Student: What is the target, and where is a binder meant to sit on it?

Tutor: It is a DUF7079 domain-containing protein from Burkholderiales, possibly just one domain of it. The site is helical, with a hydrophobic patch of leucines and valines bordered by arginines.

Student: The target sequence is: MLSEADVAARLPAWCALSELFVDTEFDDAARDRMADALRATGLPVATLDRILRDEVAPVFHANVFAGNWTGWTDDEVRRLVTAHLARQDGAVARLARPLRPLLHRVRMAGFEDDWNAVKARLAVPG

The starting design, a 78-residue minibinder, is: DEEDIEDAVEEFIEFSEILYVLAEEAIERGNKELAEKILKIFKEEYRKFRKKIPHTKHSPGIAIFFIRLLRLIKKARR

How do they meet?

Tutor: Mostly through the binder's first helix, with some contact from its third. These structures and binding effects may be plausible, but all are computed and none is measured. Substitutions always refer to the binder, and each mutant is compared with the parent sequence, the best design so far.

Student: What happens with E11D+I18S?

Tutor: It ranks far lower, and no reliable binding arrangement emerges. In the parent, E11 rests against target V92, and I18 against target L95, A96 and L99. Small, polar serine probably covers that patch poorly, although the shorter aspartate may contribute too.

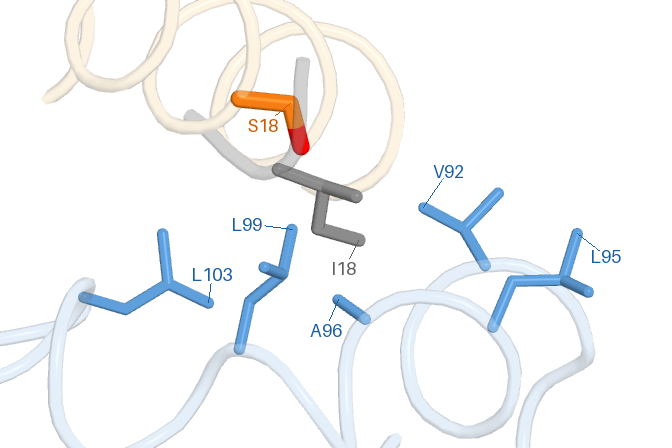
I18S near target V92, L95, A96, L99 and L103, with the old side chain gray, the new one orange and target residues blue. Throughout, dashed lines are the polar contacts of just the one model drawn; the description keeps to bonds found in a majority of the models.

Student: And E14V+R68Q?

Tutor: The modelled interaction gets weaker. E14 lies against target V92 and A96 and forms a salt bridge with R107, whereas valine only grazes them. Binder position 68 loses its faint contact with target H61 and V106. The binder shifts, gaining a bridge from its E10 to target R87 but losing packing against L95, L99 and L103. The missing charge at 14 is a plausible cause.

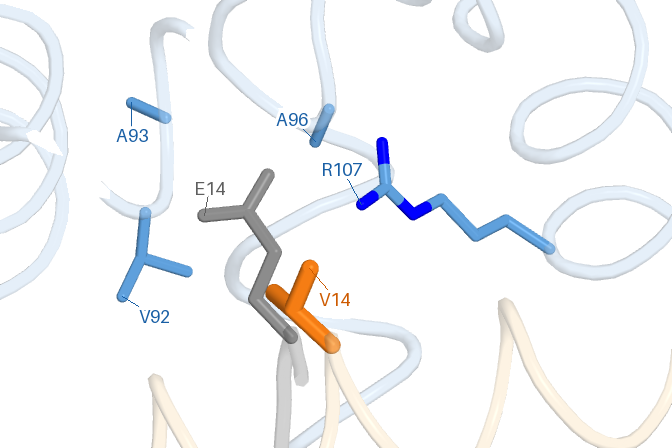
E14V beside target V92, A93, A96 and R107.

Student: How does I13P+F65Y fare?

Tutor: It is predicted to be strongly deleterious, leaving the placement uncertain. Binder I13 normally meets target A62, and binder F65 meets target H61 and V106. Proline lacks the backbone hydrogen a helix needs and may distort the first helix, though the added hydroxyl at 65 could also matter.

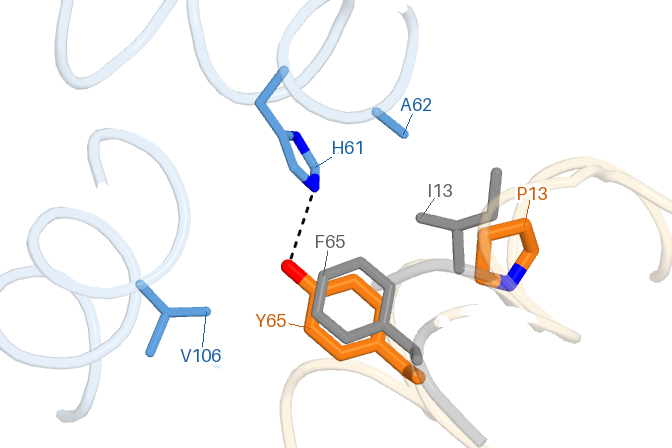
I13P and F65Y with target H61, A62 and V106.

Student: What about E11A+F15L?

Tutor: This mutant scores far below the parent, with no dependable docking. Binder E11 leans on target V92, while F15 merely brushes it. Shrinking both may leave that valine uncovered or loosen the binder's own packing.

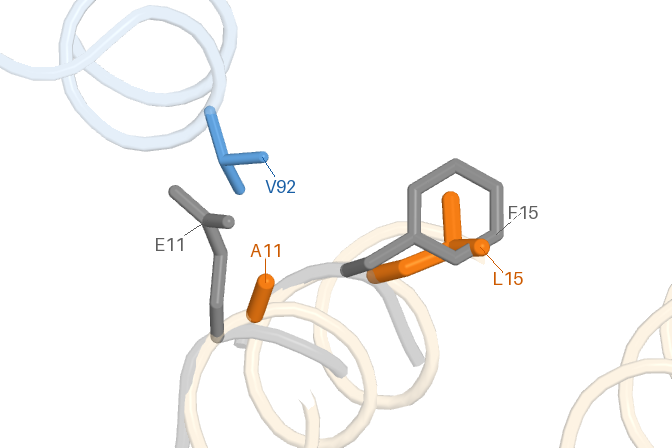
E11A and F15L around target V92.

Student: What does E17R+S59W do?

Tutor: It is predicted to be very harmful, and the complex is left unresolved. Binder E17 pairs with target R107, so arginine would replace attraction with repulsion. Binder S59 only skims target A62, and a bulky tryptophan there might add crowding.

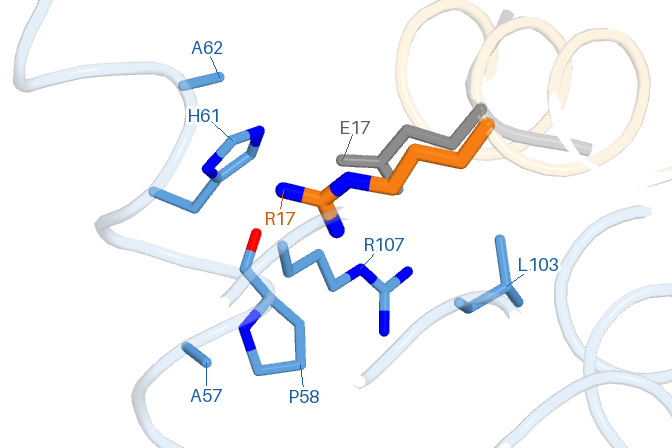
E17R overlaid on the parent's pose, near target P58, H61, A62, L103 and R107.

Student: And I13A+E24D?

Tutor: It ranks much lower, with no trustworthy placement. Alanine offers target A62 less surface than isoleucine does, and aspartate may fall short of target R105, the salt-bridge partner of binder E24. Either loss could be responsible.

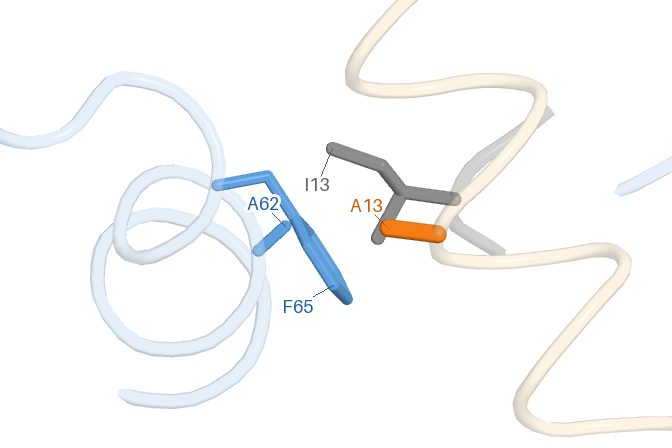
I13A facing target A62 and F65.

Student: Where does D7E+I64Y land?

Tutor: It scores far below the parent and finds no convincing position. Binder D7 bridges to target R87, and binder I64 touches target F65. Glutamate keeps the charge and tyrosine could pack against a ring, so the contacts offer no clear explanation.

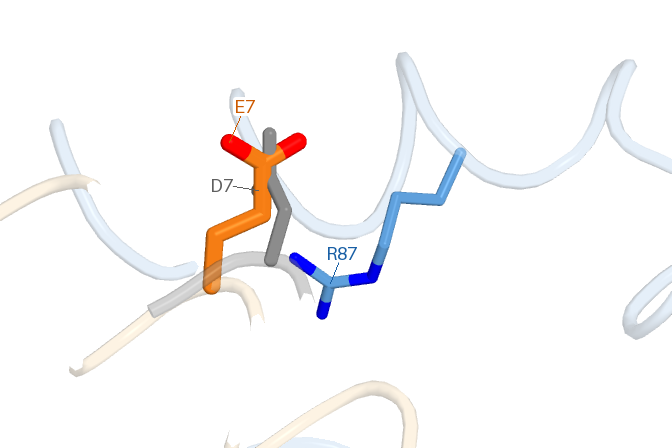
D7E next to target R87.

Student: What comes of E6D+I18Q?

Tutor: The modelled interaction gets much weaker, with no settled arrangement. Shortening binder E6 may strain its salt bridge with target R79. Glutamine at 18 brings a polar amide to target L95, A96 and L99, which offer its hydrogen-bonding groups little.

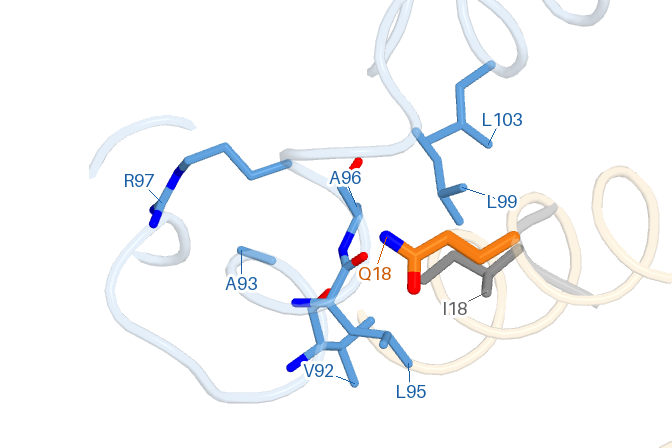
I18Q overlaid on the parent's pose, among target V92, L95, A96, L99 and L103.

Student: How about L19M+F65A?

Tutor: It ranks higher and becomes the parent sequence. Binder position 19 makes no lasting target contact before or after, and alanine at 65 gives up the ring's packing against target H61 and V106. Removing the ring may make room, since binder E17 now hydrogen-bonds to H61, but methionine could also be helping within the fold.

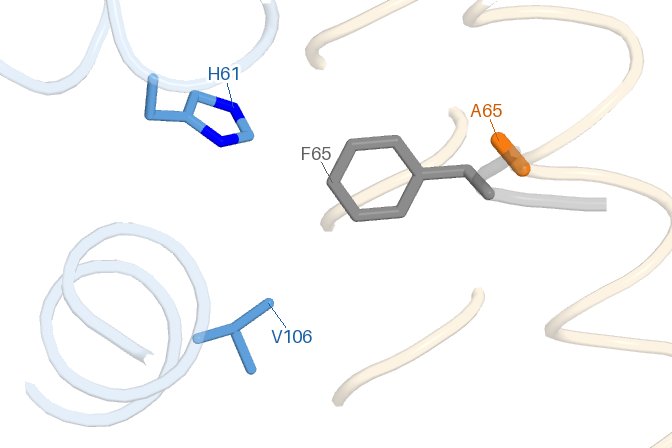
F65A on the binder, opposite target H61 and V106.

Student: What happens with E10Q+E17D?

Tutor: The pair is predicted to be beneficial and is carried forward. Binder Q10 still lies against target R87, and adds packing against L80 and a hydrogen bond to its backbone. Binder D17 packs less against target H61 but keeps the hydrogen bond to it and the salt bridge with R107. Binder E6 and E11 gain contact with target L80 and R87 respectively, while I18 leaves target L99. Keeping the acid while adding a hydrogen-bond donor may explain the gain.

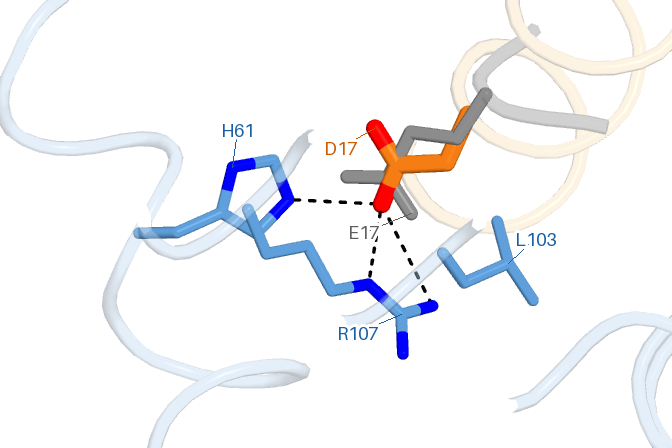
E17D with target H61, L103 and R107.

Student: And V21E+E25F?

Tutor: It is predicted to be highly deleterious, and the docking becomes unreliable. Binder V21 nestles among target L102, L103 and V106, where burying a charge would be costly. That seems likelier to matter than phenylalanine at 25, which faces target L102, but the two are not separated.

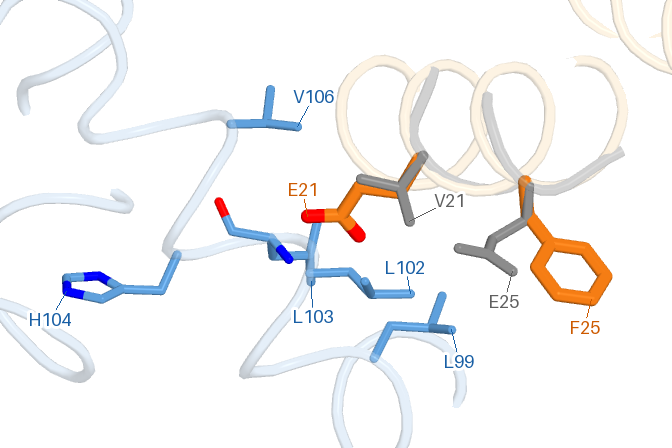
V21E and E25F overlaid on the parent's pose, near target L99, L102, L103 and V106.

Student: What does I18K+I64M do?

Tutor: The mutant ranks far lower and has no credible placement. Lysine brings a charge to where binder I18 meets target V92, L95 and A96, probably a poor match. Methionine at 64, beside target F65, is chemically the milder change.

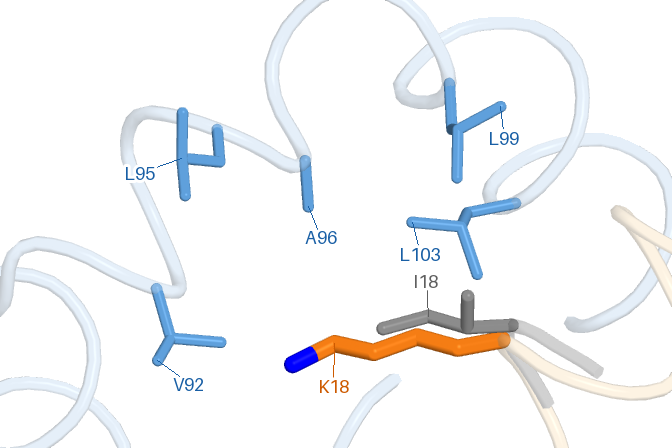
I18K among target V92, L95, A96, L99 and L103.

Student: How does D7N+I13Y fare?

Tutor: The modelled interaction gets stronger, so this is the new parent sequence. Binder N7 trades the salt bridge and packing with target R87 for a hydrogen bond. Binder Y13 keeps target A62 and also reaches target F65, which the binder's A65 now touches too, while binder Q10 loses its packing against target L80. The broader aromatic surface is a likely benefit, though asparagine may share the credit.

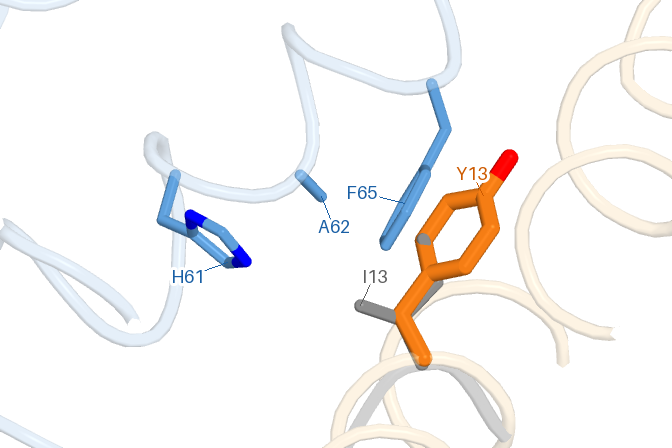
I13Y beside target H61, A62 and F65.

Student: What about N7Y+Q10N?

Tutor: It scores well below the parent, a large drop. Tyrosine at 7 lies against target R87 without the hydrogen bond. Binder Q10 only grazes its neighbours, and the shorter asparagine loses even that with target P58, V59 and A62. Binder E11 and V21 also lose packing against target R87 and L99 respectively, suggesting a looser fit along the helix.

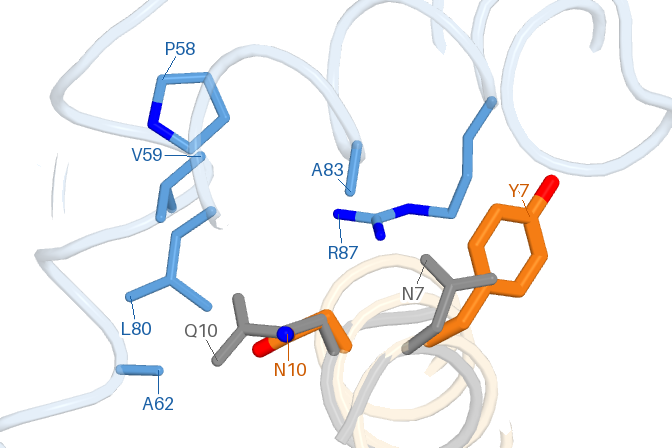
N7Y and Q10N near target P58, V59, A62, L80 and R87.

Student: And I18T+E25R?

Tutor: This pair is predicted to be very harmful. Binder I18 sits snugly against target V92, L95, A96 and L103, whereas threonine just brushes A96, L99 and L103. Arginine at 25 still meets target L102. Binder E14 abandons target V92 and R107 for H84 and R87. Threonine is branched like isoleucine, but seems too small and polar for this patch.

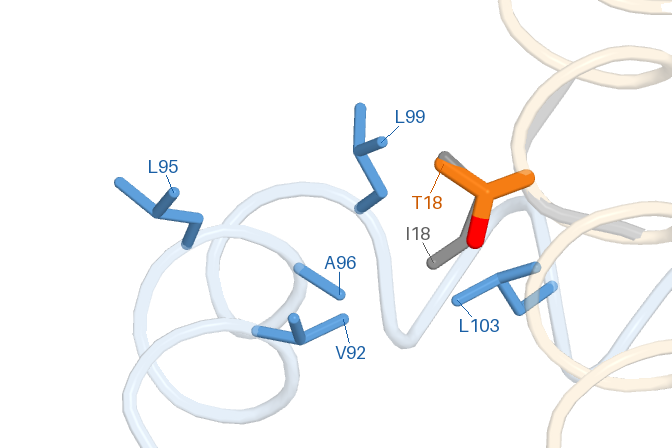
I18T with target V92, L95, A96, L99 and L103.

Student: What comes of E25Q+E28K?

Tutor: It is predicted to be neutral, and the parent is retained. Glutamine at 25 rests on target L102 just as glutamate does, so that contact apparently needs no charge. Binder position 28 has no persistent target contact either way.

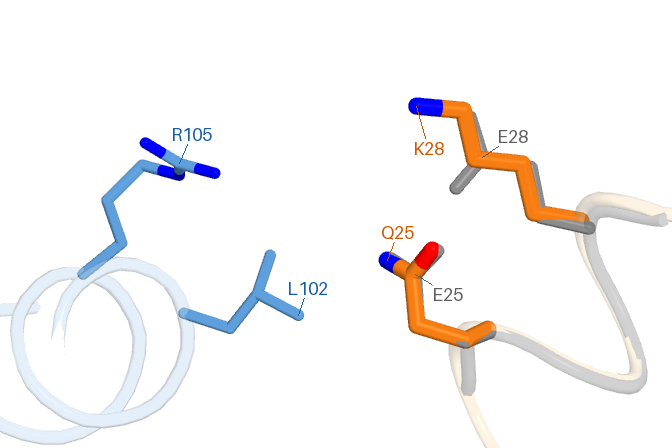
E25Q and E28K near target L102 and R105.

Student: How about D17I+V21F?

Tutor: The modelled interaction gets far weaker, with no reliable placement. Isoleucine cannot reproduce binder D17's hydrogen bond to target H61 or its salt bridge with R107. Phenylalanine may also be too large for the space binder V21 fills among target L99, L102, L103 and V106.

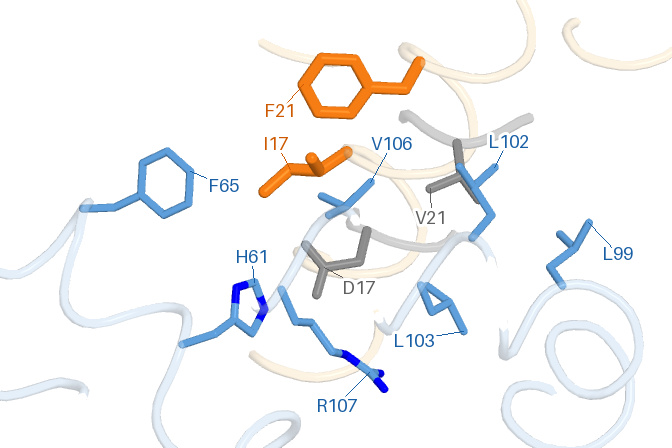
D17I and V21F among target H61, L99, L102, L103, V106 and R107.

Student: And K32I+I64K?

Tutor: It ranks about level with the parent, which stays. Binder position 32, in the second helix, remains clear of the target. Lysine at 64 still touches target F65, presumably through its hydrocarbon stem, and binder N7 gains packing against target R87.

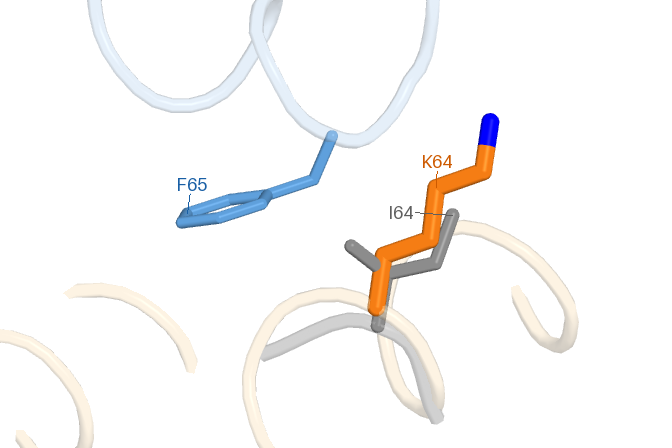
I64K next to target F65.

Student: Which design is best overall?

Tutor: The one carrying D7N+E10Q+I13Y+E17D+L19M+F65A. It ranks far higher than the start, and its interface is predicted with confidence. Its sequence is: DEEDIENAVQEFYEFSDIMYVLAEEAIERGNKELAEKILKIFKEEYRKFRKKIPHTKHSPGIAIAFIRLLRLIKKARR

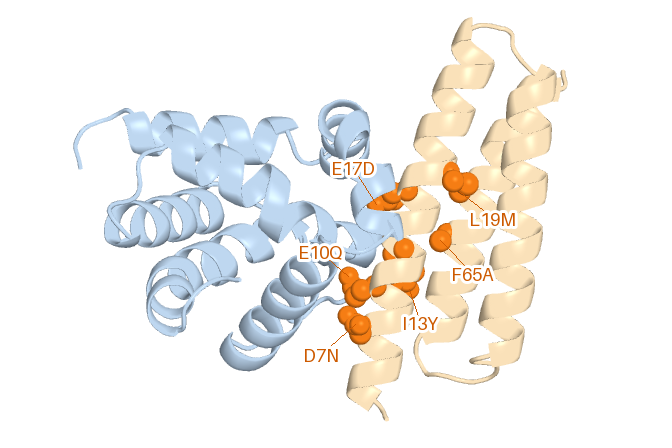
The final complex, with the target pale blue, the binder pale orange and side chains that differ from the start as orange spheres.

Student: So what does this target want from a binder?

Tutor: The substitutions all come in pairs, so individual preferences are inferences. The predictions favor a helix with a hydrophobic middle: binder I18, V21 and L22 cover the target patch running from V92 to V106, with Y20 also touching V106. They also favor acids facing the arginines, with binder E14 and D17 at target R107, E6 at R79 and E24 at R105. Near target R87, the favored design has amides at binder positions 7 and 10, and an E11 that also reaches V92. Tyrosine at binder position 13 suits target A62 and F65, and alanine suffices at 65. Binder positions 25, 28, 32 and 64 tolerate at least some change.

The predictions disfavor polar or charged residues at binder position 18, a charge or large ring at 21, loss of the acid at 14 or 17, and proline or alanine at 13. Shortening the glutamates at 6, 11 or 24 also looks risky.